Reading a Binder Design Campaign Against a MarR Family Transcriptional Regulator

The target is a MarR family transcriptional regulator from Sphingomonas, and the binder is a 92-residue minibinder.

Target sequence: MDFYSVQDFAPDCSIGFLGRQIHQMGGQSLEPLFVEEGLTHTQWSAMIAIWFGRGNTCATLARDMAHDKGAMTRLVDTLENNGWVARTRSVEDRRIVHLALTDAGRVVALRCRDRVIERWNRWLKDWKPDEVTTLISLMQKLRATMEADAVDGRAGGGGQSA

Starting binder sequence: SETIEEEIEEGMEAAEAKLKKPADDEDPEEYVKKREKIFENNIKEFDEVIEDLEEKGDEESLELAENFKQNKEIYEKAKDRLIDALKKQVAQ

Structure prediction before any mutation:
């Protein structure tokens, strides 16, 4: 089924455009909270991904965050230099370098998480809980659809922007 | 809040209210200097990411670079206000 047509495709009903706007507005509103802790939003996002086990090497972390691997390596260097992330070599394959939060990194990352939760709860305070749950579920479904399409088209690649 | 600018302002005010003071045995001027260095390094990181993305030059990379530029601008404003507030606290 074709949902969008040339006549009906507009920014206010474009999933891609709305997603970018929401992400940008959220990032702008949250950035001052990260500055106080000496972090950037991207640094905090990487630390949270490490903490929740969504990426434990620079390569997997870059993939999870849709970020360039070279830029991720430099970001992790910064986190290590600040004492928030530790690198260790895998015993089983010494070519693999694993990432983990230090105790100081965990404290900072979770303190920022609490502030992020407070801000999101403020934005959602007048929403019905099932509206929030439904939105999350539909966003997860879209992400899974896009992931499946990327696997099917891996030889051809393709932008997912818009 | 009514606009994104109001949300940013509220975040900056909240960050200022929670601003950490140097410990009693810590040199206040060195504490400020350490904070400034952290912010300078983070700004360099923004610049490096932006430059890398602009060198790649494809449409997706250029769009992402623009988003990083916008976030960098907010970071600089927040950093300037926090450093100014910290210097005032330390001077008391």
């Amino acid at each position: 089924m074709d949902f969008y047509s040339v006549q009906d495709f507009a920014p206010d009903c474009s999933i891609g455009f709305l997603g970018r706007q929401i992400h940008q507005m959220g990032g702008q509103s949250l950035e001052p909270l990260f500055v106080e802790e000496g972090l950037t939003h991207t640094q905090w996002s990487a630390m949270i991904a490490i903490w929740f086990g969504r990426g434990n090497t620079c390569a997997t972390l870059a993939r999870d965050m849709a970020h360039d691997k070279g830029a991720m390596t430099r970001l992790v260097d910064t986190l290590e230099n600040n004492g928030w992330v530790a690198r260790t070599r895998s015993v089983e394959d010494r070519r693999i370098v694993h990432l983990a939060l230090t105790d100081a990194g965990r404290v900072v990352a979770l303190r920022c998480r609490d502030r992020v939760i407070e801000r999101w709860n403020r934005w959602l305070k007048d929403w019905k809980p099932d509206e929030v749950t439904t939105l999350i579920s539909l966003m997860q479904k879209l992400r899974a659809t896009m992931e499946a399409d990327a696997v099917d088209g891996r030889a051809g690649g393709g932008g997912q922007s818009a | 809040s009514e606009t994104i600018e109001e949300e940013i302002e509220e975040g900056m005010e909240a960050a200022e209210a929670k601003l950490k003071k140097p410990a009693d045995d810590e040199d206040p001027e060195e504490y400020v200097k350490k904070r400034e260095k952290i912010f300078e390094n983070n700004i360099k990181e923004f610049d490096e990411v932006i430059e890398d993305l602009e060198e790649k030059g494809d449409e997706e990379s250029l769009e992402l670079a623009e988003n990083f530029k916008q976030n960098k601008e907010i970071y600089e404003k927040a950093k300037d206000r926090l450093i100014d507030a910290l210097k005032k606290q330390v001077a008391q």

Every structure and every binding outcome described here comes from computer prediction, not from a laboratory measurement.

The first design carries one mutation in the binder, alanine 15 to arginine. Basically, this mutation is predicted to push binding downward. Ala15 sits on the binder's first helix, where its small side chain only just reaches Pro32 and Glu36 of the target. With arginine there, the model no longer settles on a placement of the binder that it trusts, so there are no new contacts to read. A likely reason is size: arginine is far bulkier than alanine, and there may be little room for it. The starting design remains the incumbent.

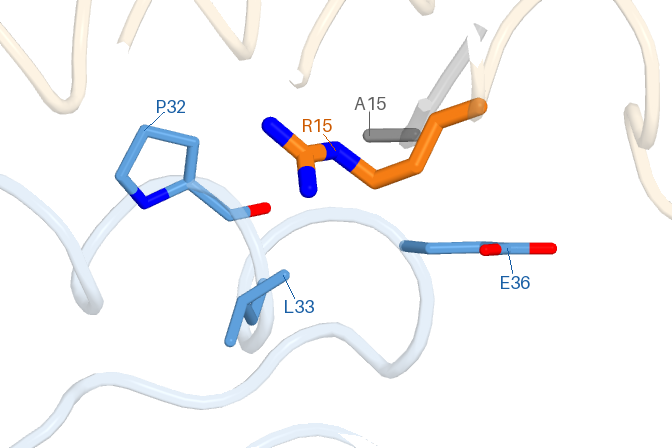
Close-up of alanine 15 to arginine, with the old side chain in gray, the new one in orange, and target residues Pro32, Leu33 and Glu36 in blue. In every panel, a dashed line is a polar contact in that particular model; the description keeps to bonds found in a majority of the models.

The second design changes glutamate 7 to glutamine, also on helix 1. The predicted effect of this mutation on binding is positive, and large. In the starting design, Glu7 forms salt bridges with Arg119 and Arg122 of the target, hydrogen-bonds to Trp123 and packs against that ring. Gln7 gives up both salt bridges, keeps the hydrogen bond and the packing at Trp123, and adds a hydrogen bond to Ser29. Losing two salt bridges would not normally suggest a gain, so the contacts explain this only in part. Perhaps a neutral, polar side chain suits the spot between Ser29 and Trp123 better than a charged one. Gln7 is carried forward in the new incumbent.

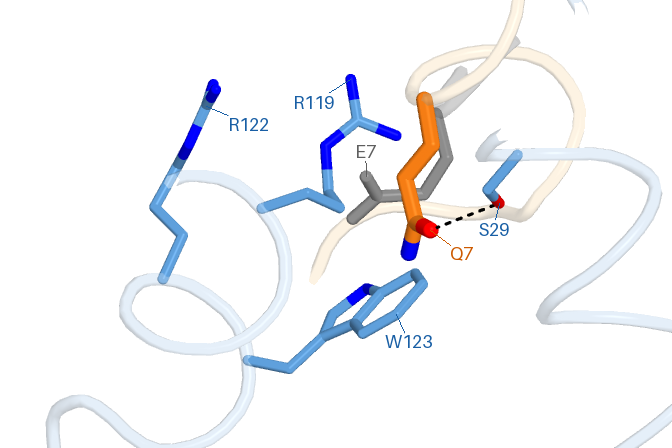
Close-up of glutamate 7 to glutamine, with target residues Ser29, Arg119, Arg122 and Trp123.

The third design makes two mutations on the binder's second helix, asparagine 42 to glutamate and glutamate 48 to aspartate. The model says the pair weakens the interface with the target, by a large margin. In the incumbent, Asn42 hydrogen-bonds to the backbone of Gly38 and to Gln43, and packs against Thr40; Glu48 forms a salt bridge with Arg74. With both changes made, the predicted pose is no longer trustworthy, so the fate of these contacts cannot be read. Glutamate is longer than asparagine and brings a negative charge, which may not suit this polar site, but the two mutations came together and neither can be blamed alone. The incumbent stands.

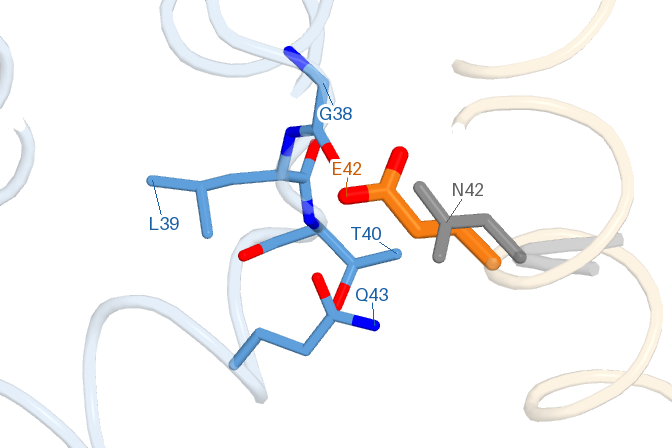
Close-up of asparagine 42 to glutamate, with the variant laid onto the earlier design's pose and target residues Gly38, Leu39, Thr40 and Gln43 drawn.

The fourth design mutates lysine 18 to arginine, on helix 1. Lysine 18 to arginine versus the incumbent: stronger, by prediction. Lys18 lies against Arg115 of the target, a neighbor of the same charge. Arg18 still has that awkward neighbor, but it now also packs on Glu36 and forms a salt bridge with it. That new pairing of opposite charges probably helps. It outweighs, in the model's view, two hydrogen bonds lost elsewhere: one from binder Asn67 to Gln24, and one from binder Tyr75 to the backbone of Leu39. Arg18 joins Gln7 in the incumbent.

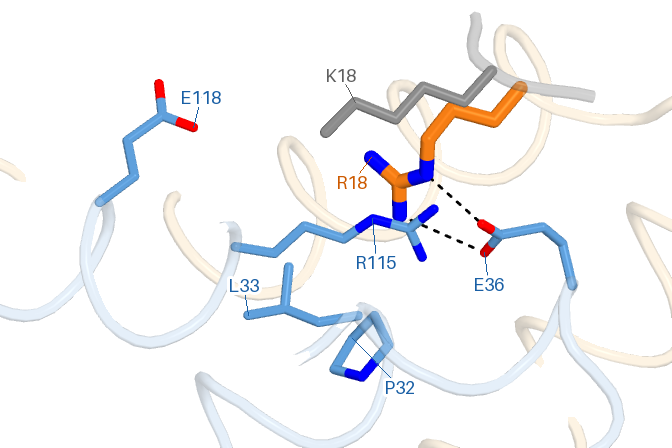
Close-up of lysine 18 to arginine, with target residues Pro32, Leu33, Glu36, Arg115 and Glu118.

The fifth design places histidine at both of those positions: glutamine 7 to histidine and arginine 18 to histidine. Modeling suggests that, upon this double mutation, the binder loses a great deal of affinity for the target. His7 still packs on Trp123 but makes neither of glutamine's hydrogen bonds, to Ser29 and Trp123. His18 still lies against Glu36 and Arg115 but no longer forms the salt bridge with Glu36. Nearby, binder Lys20 gains a backbone hydrogen bond to Glu36 and a salt bridge with Glu37, evidently not enough to compensate. The lost polar and charged contacts fit the result, though the design cannot say which position matters more. The incumbent is unchanged.

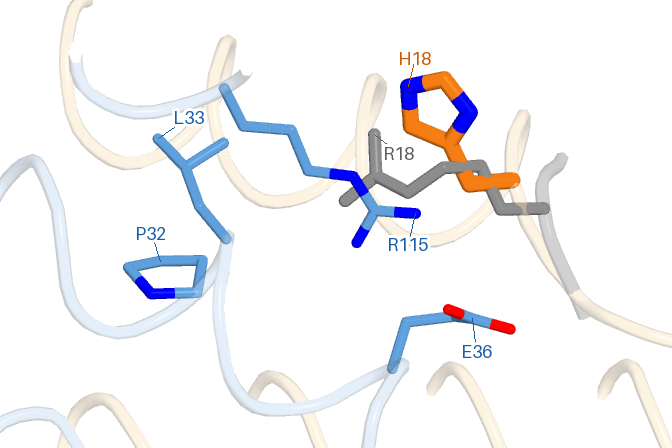
Close-up of arginine 18 to histidine, with target residues Pro32, Leu33, Glu36 and Arg115.

The sixth design combines glutamate 10 to lysine, on helix 1, with asparagine 42 to glutamine, on helix 2. The complex between the target and this variant is predicted to bind far less tightly than the incumbent. Glu10 forms a salt bridge with Arg122 of the target, while Asn42 makes the hydrogen bonds to Gly38 and Gln43 already described. No dependable pose comes back for the double mutant. Lysine would bring a positive charge toward an arginine, a plausible source of trouble. Glutamine keeps asparagine's chemistry but is longer, and its share of the loss remains unknown. Neither mutation is kept.

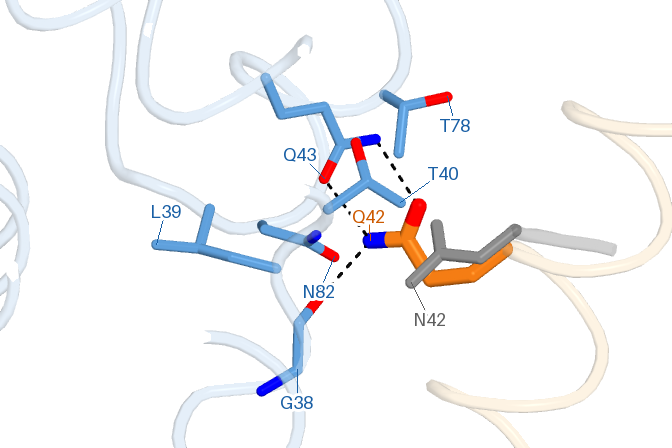
Close-up of asparagine 42 to glutamine, with target residues Gly38, Leu39, Thr40, Gln43, Thr78 and Asn82.

The seventh design reverses two charges: glutamate 2 to arginine, in the loop at the start of the binder, and arginine 18 to glutamate. Basically, the pair is predicted to push binding downward. Glu2 has a salt bridge with Arg122 of the target; Arg2 instead places like charge beside it. Glu18 gives up the pairing with Glu36 and forms a salt bridge with Arg115. Lys20 shifts its interactions too, gaining a backbone hydrogen bond to Glu36 and salt bridges with Glu36 and Glu37. The repulsion at Arg122 probably counts against the design, but the two reversals are not separated. The incumbent keeps Glu2 and Arg18.

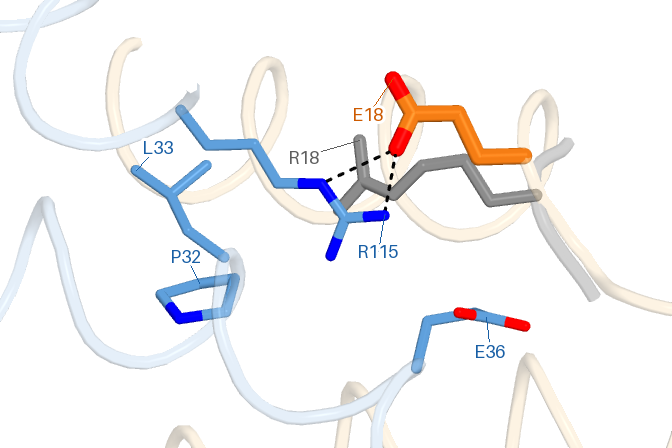
Close-up of arginine 18 to glutamate, with target residues Pro32, Leu33, Glu36 and Arg115.

The eighth design carries three mutations: methionine 12 to tyrosine on helix 1, and glutamate 48 to aspartate and valine 49 to aspartate on helix 2. The predicted effect of the set on binding is positive. Tyr12 packs on Pro32, as Met12 does. Asp48, with its shorter side chain, hardly reaches Arg74, but Asp49 forms a salt bridge with that same arginine, giving up valine's packing on His67. The charge pairing thus passes from position 48 to position 49. Arg18 also gains a hydrogen bond to the backbone of Leu33. Which mutation drives the improvement is not resolved. All three enter the incumbent.

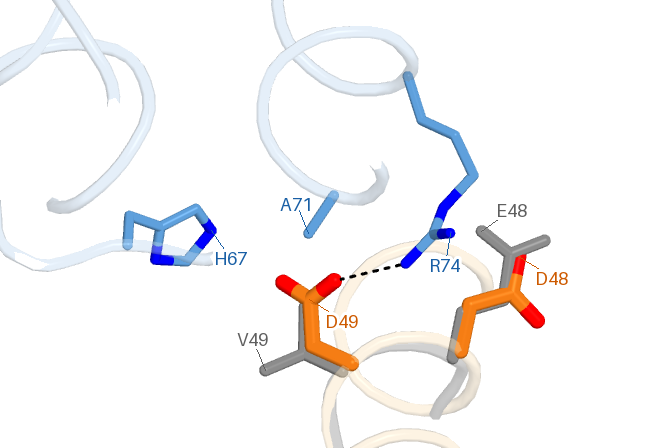
Close-up of valine 49 to aspartate and glutamate 48 to aspartate, with target residues His67, Ala71 and Arg74.

The ninth design changes phenylalanine 68 to tyrosine, on the binder's third helix. The model says this mutation leaves the interface with the target essentially intact. Phe68 packs on His67 of the target, its one listed contact, and Tyr68 makes only a glancing touch there. The two side chains are close in size and both aromatic, which may be why so little changes. With no predicted advantage, tyrosine is not adopted, and the incumbent keeps Phe68.

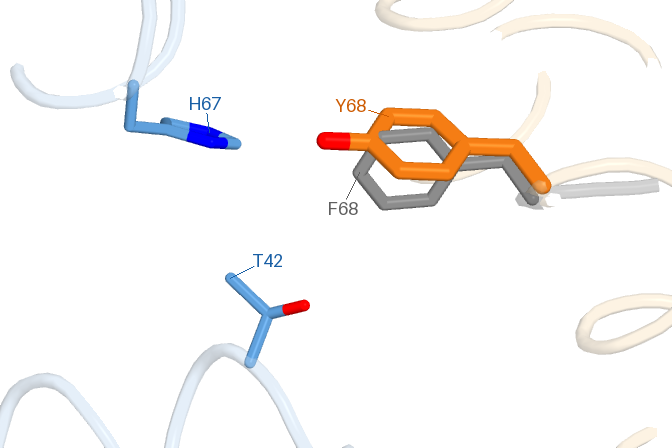
Close-up of phenylalanine 68 to tyrosine, with target residues Thr42 and His67.

The tenth design mutates glutamate 2 to tyrosine. Glutamate 2 to tyrosine versus the incumbent: about equivalent, by prediction. Glu2 holds Arg122 of the target through a salt bridge, whereas Tyr2 hydrogen-bonds to the same arginine and packs against it. One favorable kind of contact seems to stand in for another. Arg18 loses its hydrogen bond to the backbone of Leu33, with no clear cost overall. The incumbent keeps Glu2.

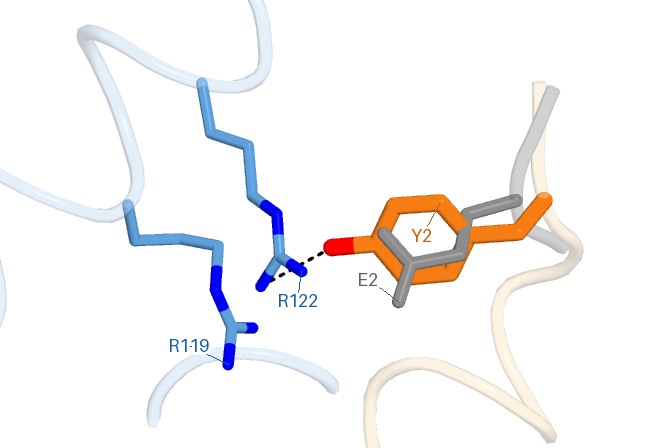
Close-up of glutamate 2 to tyrosine, with target residues Arg119 and Arg122.

The eleventh design pairs aspartate 58 to serine, in a binder loop, with alanine 78 to glycine, on helix 3. Modeling suggests that, upon this double mutation, the binder gains affinity for the target. Residue 58 has no steady contact with the target before or after. Ala78 packs on Val35, and Gly78, with no side chain to offer, scarcely meets it. Elsewhere, Gln7 packs on Ser29 instead of Trp123, Tyr12 adds packing on Val35, and Ala15 packs on Glu36. Against that, Arg18 loses its hydrogen bond to Leu33's backbone and Asn42 its packing on Thr40. This mixed ledger does not explain the gain, and the two mutations cannot be told apart. Both are carried forward.

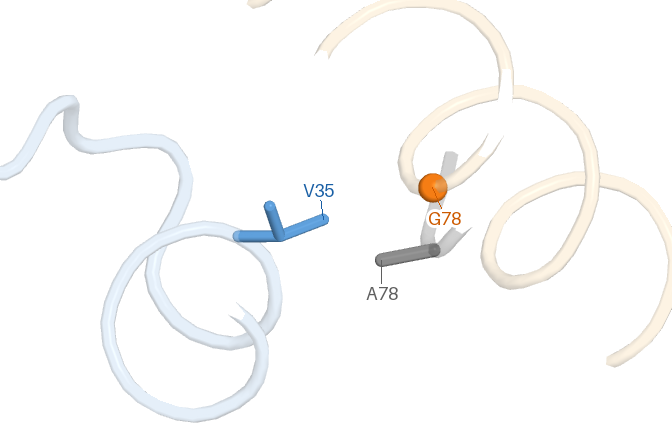
Close-up of alanine 78 to glycine, with target residue Val35.

The twelfth design makes three mutations: glutamine 7 to valine, tyrosine 75 to glutamate and leucine 82 to histidine. The complex between the target and this variant is predicted to bind far less tightly than the incumbent. Tyr75, on helix 3, packs on Val35, Leu39 and Thr40 and hydrogen-bonds to the backbone of Leu39. Glu75 loses all of this and sits near Glu31, a like charge. Val7 packs on Ser29 and Arg119 but cannot keep glutamine's side-chain hydrogen bonds. His82 still packs on Val35 and Glu36, as Leu82 does. Replacing an aromatic ring with a negative charge beside another is a likely contributor, though the design does not isolate it. The incumbent stays.

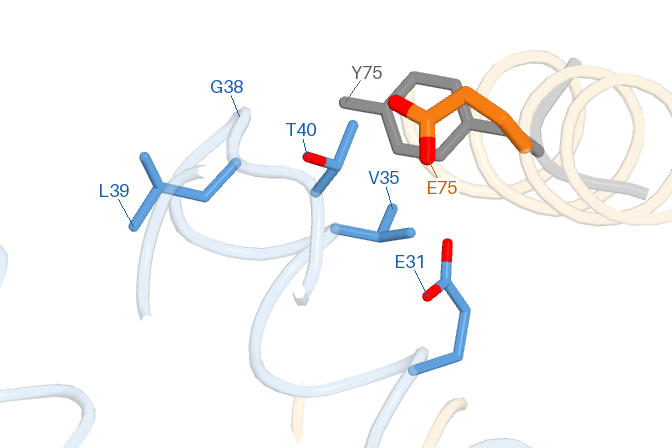
Close-up of tyrosine 75 to glutamate, with target residues Glu31, Val35, Gly38, Leu39 and Thr40.

The thirteenth design swaps three charged residues for hydrophobic ones: glutamate 10 to leucine, arginine 18 to valine and aspartate 49 to tryptophan. Basically, the set is predicted to push binding downward. Leu10 packs on Arg122 but loses the salt bridge; Val18 packs on Glu36 and likewise loses its salt bridge. Trp49 gives up the pairing with Arg74 for broad packing on Thr42, His67, Ala71 and Leu75. The added hydrophobic contact apparently does not repay three lost charge pairs, although their separate costs are unknown. The incumbent keeps Glu10, Arg18 and Asp49.

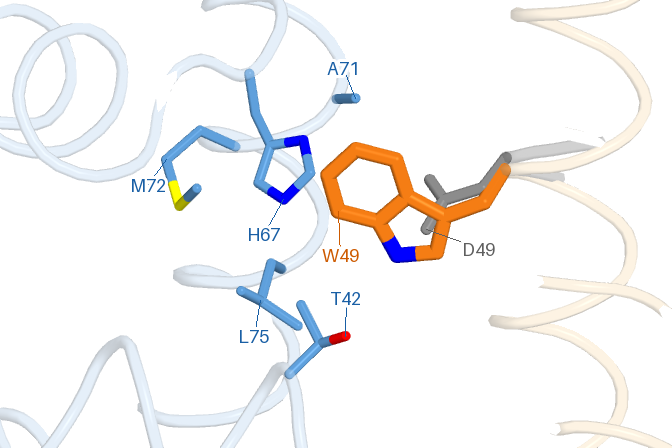
Close-up of aspartate 49 to tryptophan, with the old binder laid onto the new pose and target residues Thr42, His67, Ala71, Met72 and Leu75 drawn.

The fourteenth design has a single mutation, arginine 18 to serine. The predicted effect on binding is negative, and large. Arg18 forms a salt bridge with Glu36 and packs on Arg115; Ser18, small and uncharged, hardly grazes Glu36. Lys20 gains a backbone hydrogen bond to Glu36 and salt bridges with Glu36 and Glu37, yet this does not rescue the design. Tyr12 and Ala15 also lose their packing on Val35 and Glu36, respectively. Because nothing else was mutated, the loss can be assigned to position 18, most likely through the missing charge and reach. Arg18 stays.

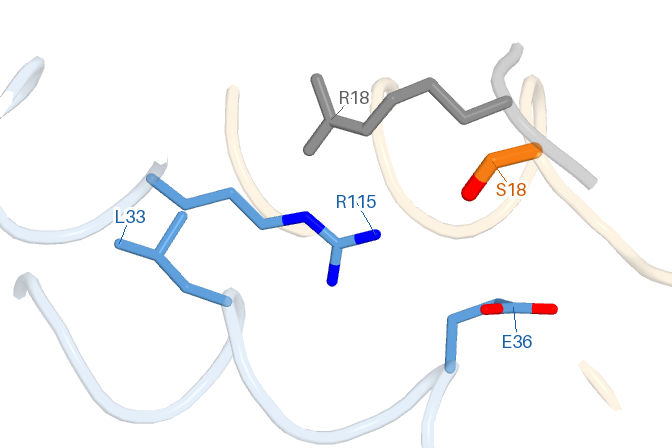
Close-up of arginine 18 to serine, with target residues Leu33, Glu36 and Arg115.

The fifteenth design adds two acidic residues to helix 1, isoleucine 8 to glutamate and glycine 11 to aspartate. The model says the pair weakens the interface with the target, by a large margin. Ile8 packs on Gln28; Glu8 packs on Pro32 instead. Asp11 gains packing on Pro32 and a salt bridge with Arg119. Meanwhile Ile4 loses its packing on Gln28, and Gln7 loses its contacts with Ser29 while turning to Arg119 and Arg122. One inference is that a charge at position 8 fits poorly where a hydrophobic side chain had packed, but the two mutations are not separated. The incumbent is kept.

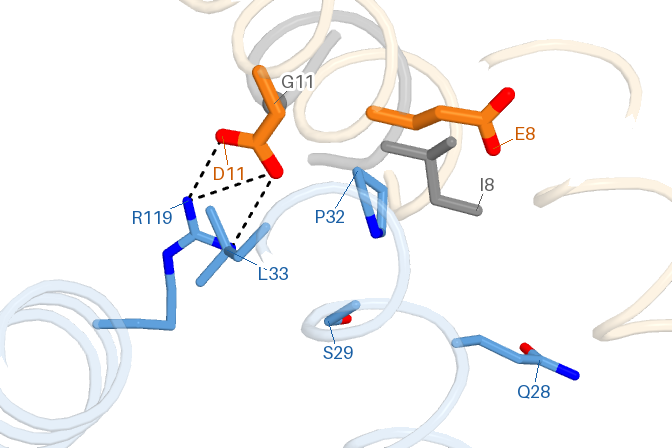
Close-up of glycine 11 to aspartate and isoleucine 8 to glutamate, with target residues Gln28, Ser29, Pro32, Leu33 and Arg119.

The best design is therefore the eleventh, which carries Gln7, Tyr12, Arg18, Asp48, Asp49, Ser58 and Gly78. It is predicted to bind far better than the starting design, through an interface the model places with confidence.

Final binder sequence: SETIEEQIEEGYEAAEARLKKPADDEDPEEYVKKREKIFENNIKEFDDDIEDLEEKGSEESLELAENFKQNKEIYEKGKDRLIDALKKQVAQ

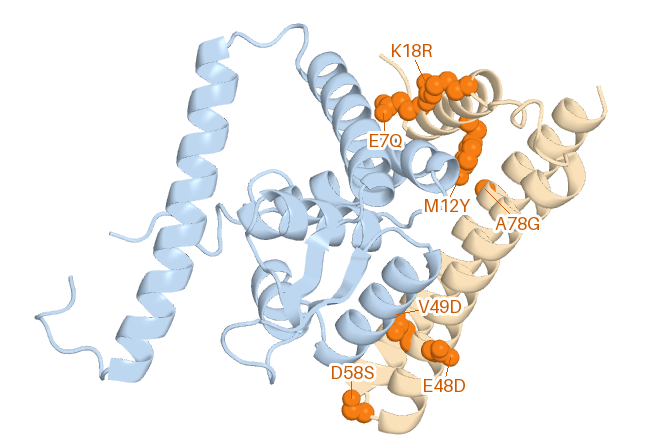
The whole final complex, with the target in pale blue, the binder in pale orange, and the side chains that differ from the start as orange spheres.

What does this target want from a binder? The predictions most clearly favor arginine at position 18, facing Glu36: lysine is weaker, serine alone is much worse, and histidine, glutamate and valine appear only in weaker combinations. At position 7 they favor neutral, polar glutamine over glutamate; histidine and valine also fall in losing combinations. Near Arg122, an acid at position 10 looks suitable, since lysine and leucine both sit in weaker designs, while position 2 accepts glutamate or tyrosine about equally.

On helix 2, the predictions favor keeping Asn42 by Gly38 and Gln43, and an acid within reach of Arg74, now Asp49. On helix 3, Tyr75 seems worth keeping against Val35, Leu39 and Thr40. These three lessons rest on combined mutations and are less certain. So are the benefits of Tyr12, Ser58 and Gly78.

As for what to avoid, the predictions disfavor a bulky arginine at position 15. They also advise caution with positive charge facing Arg122, with negative charge near Glu31, and with trading charge pairs for hydrophobic packing.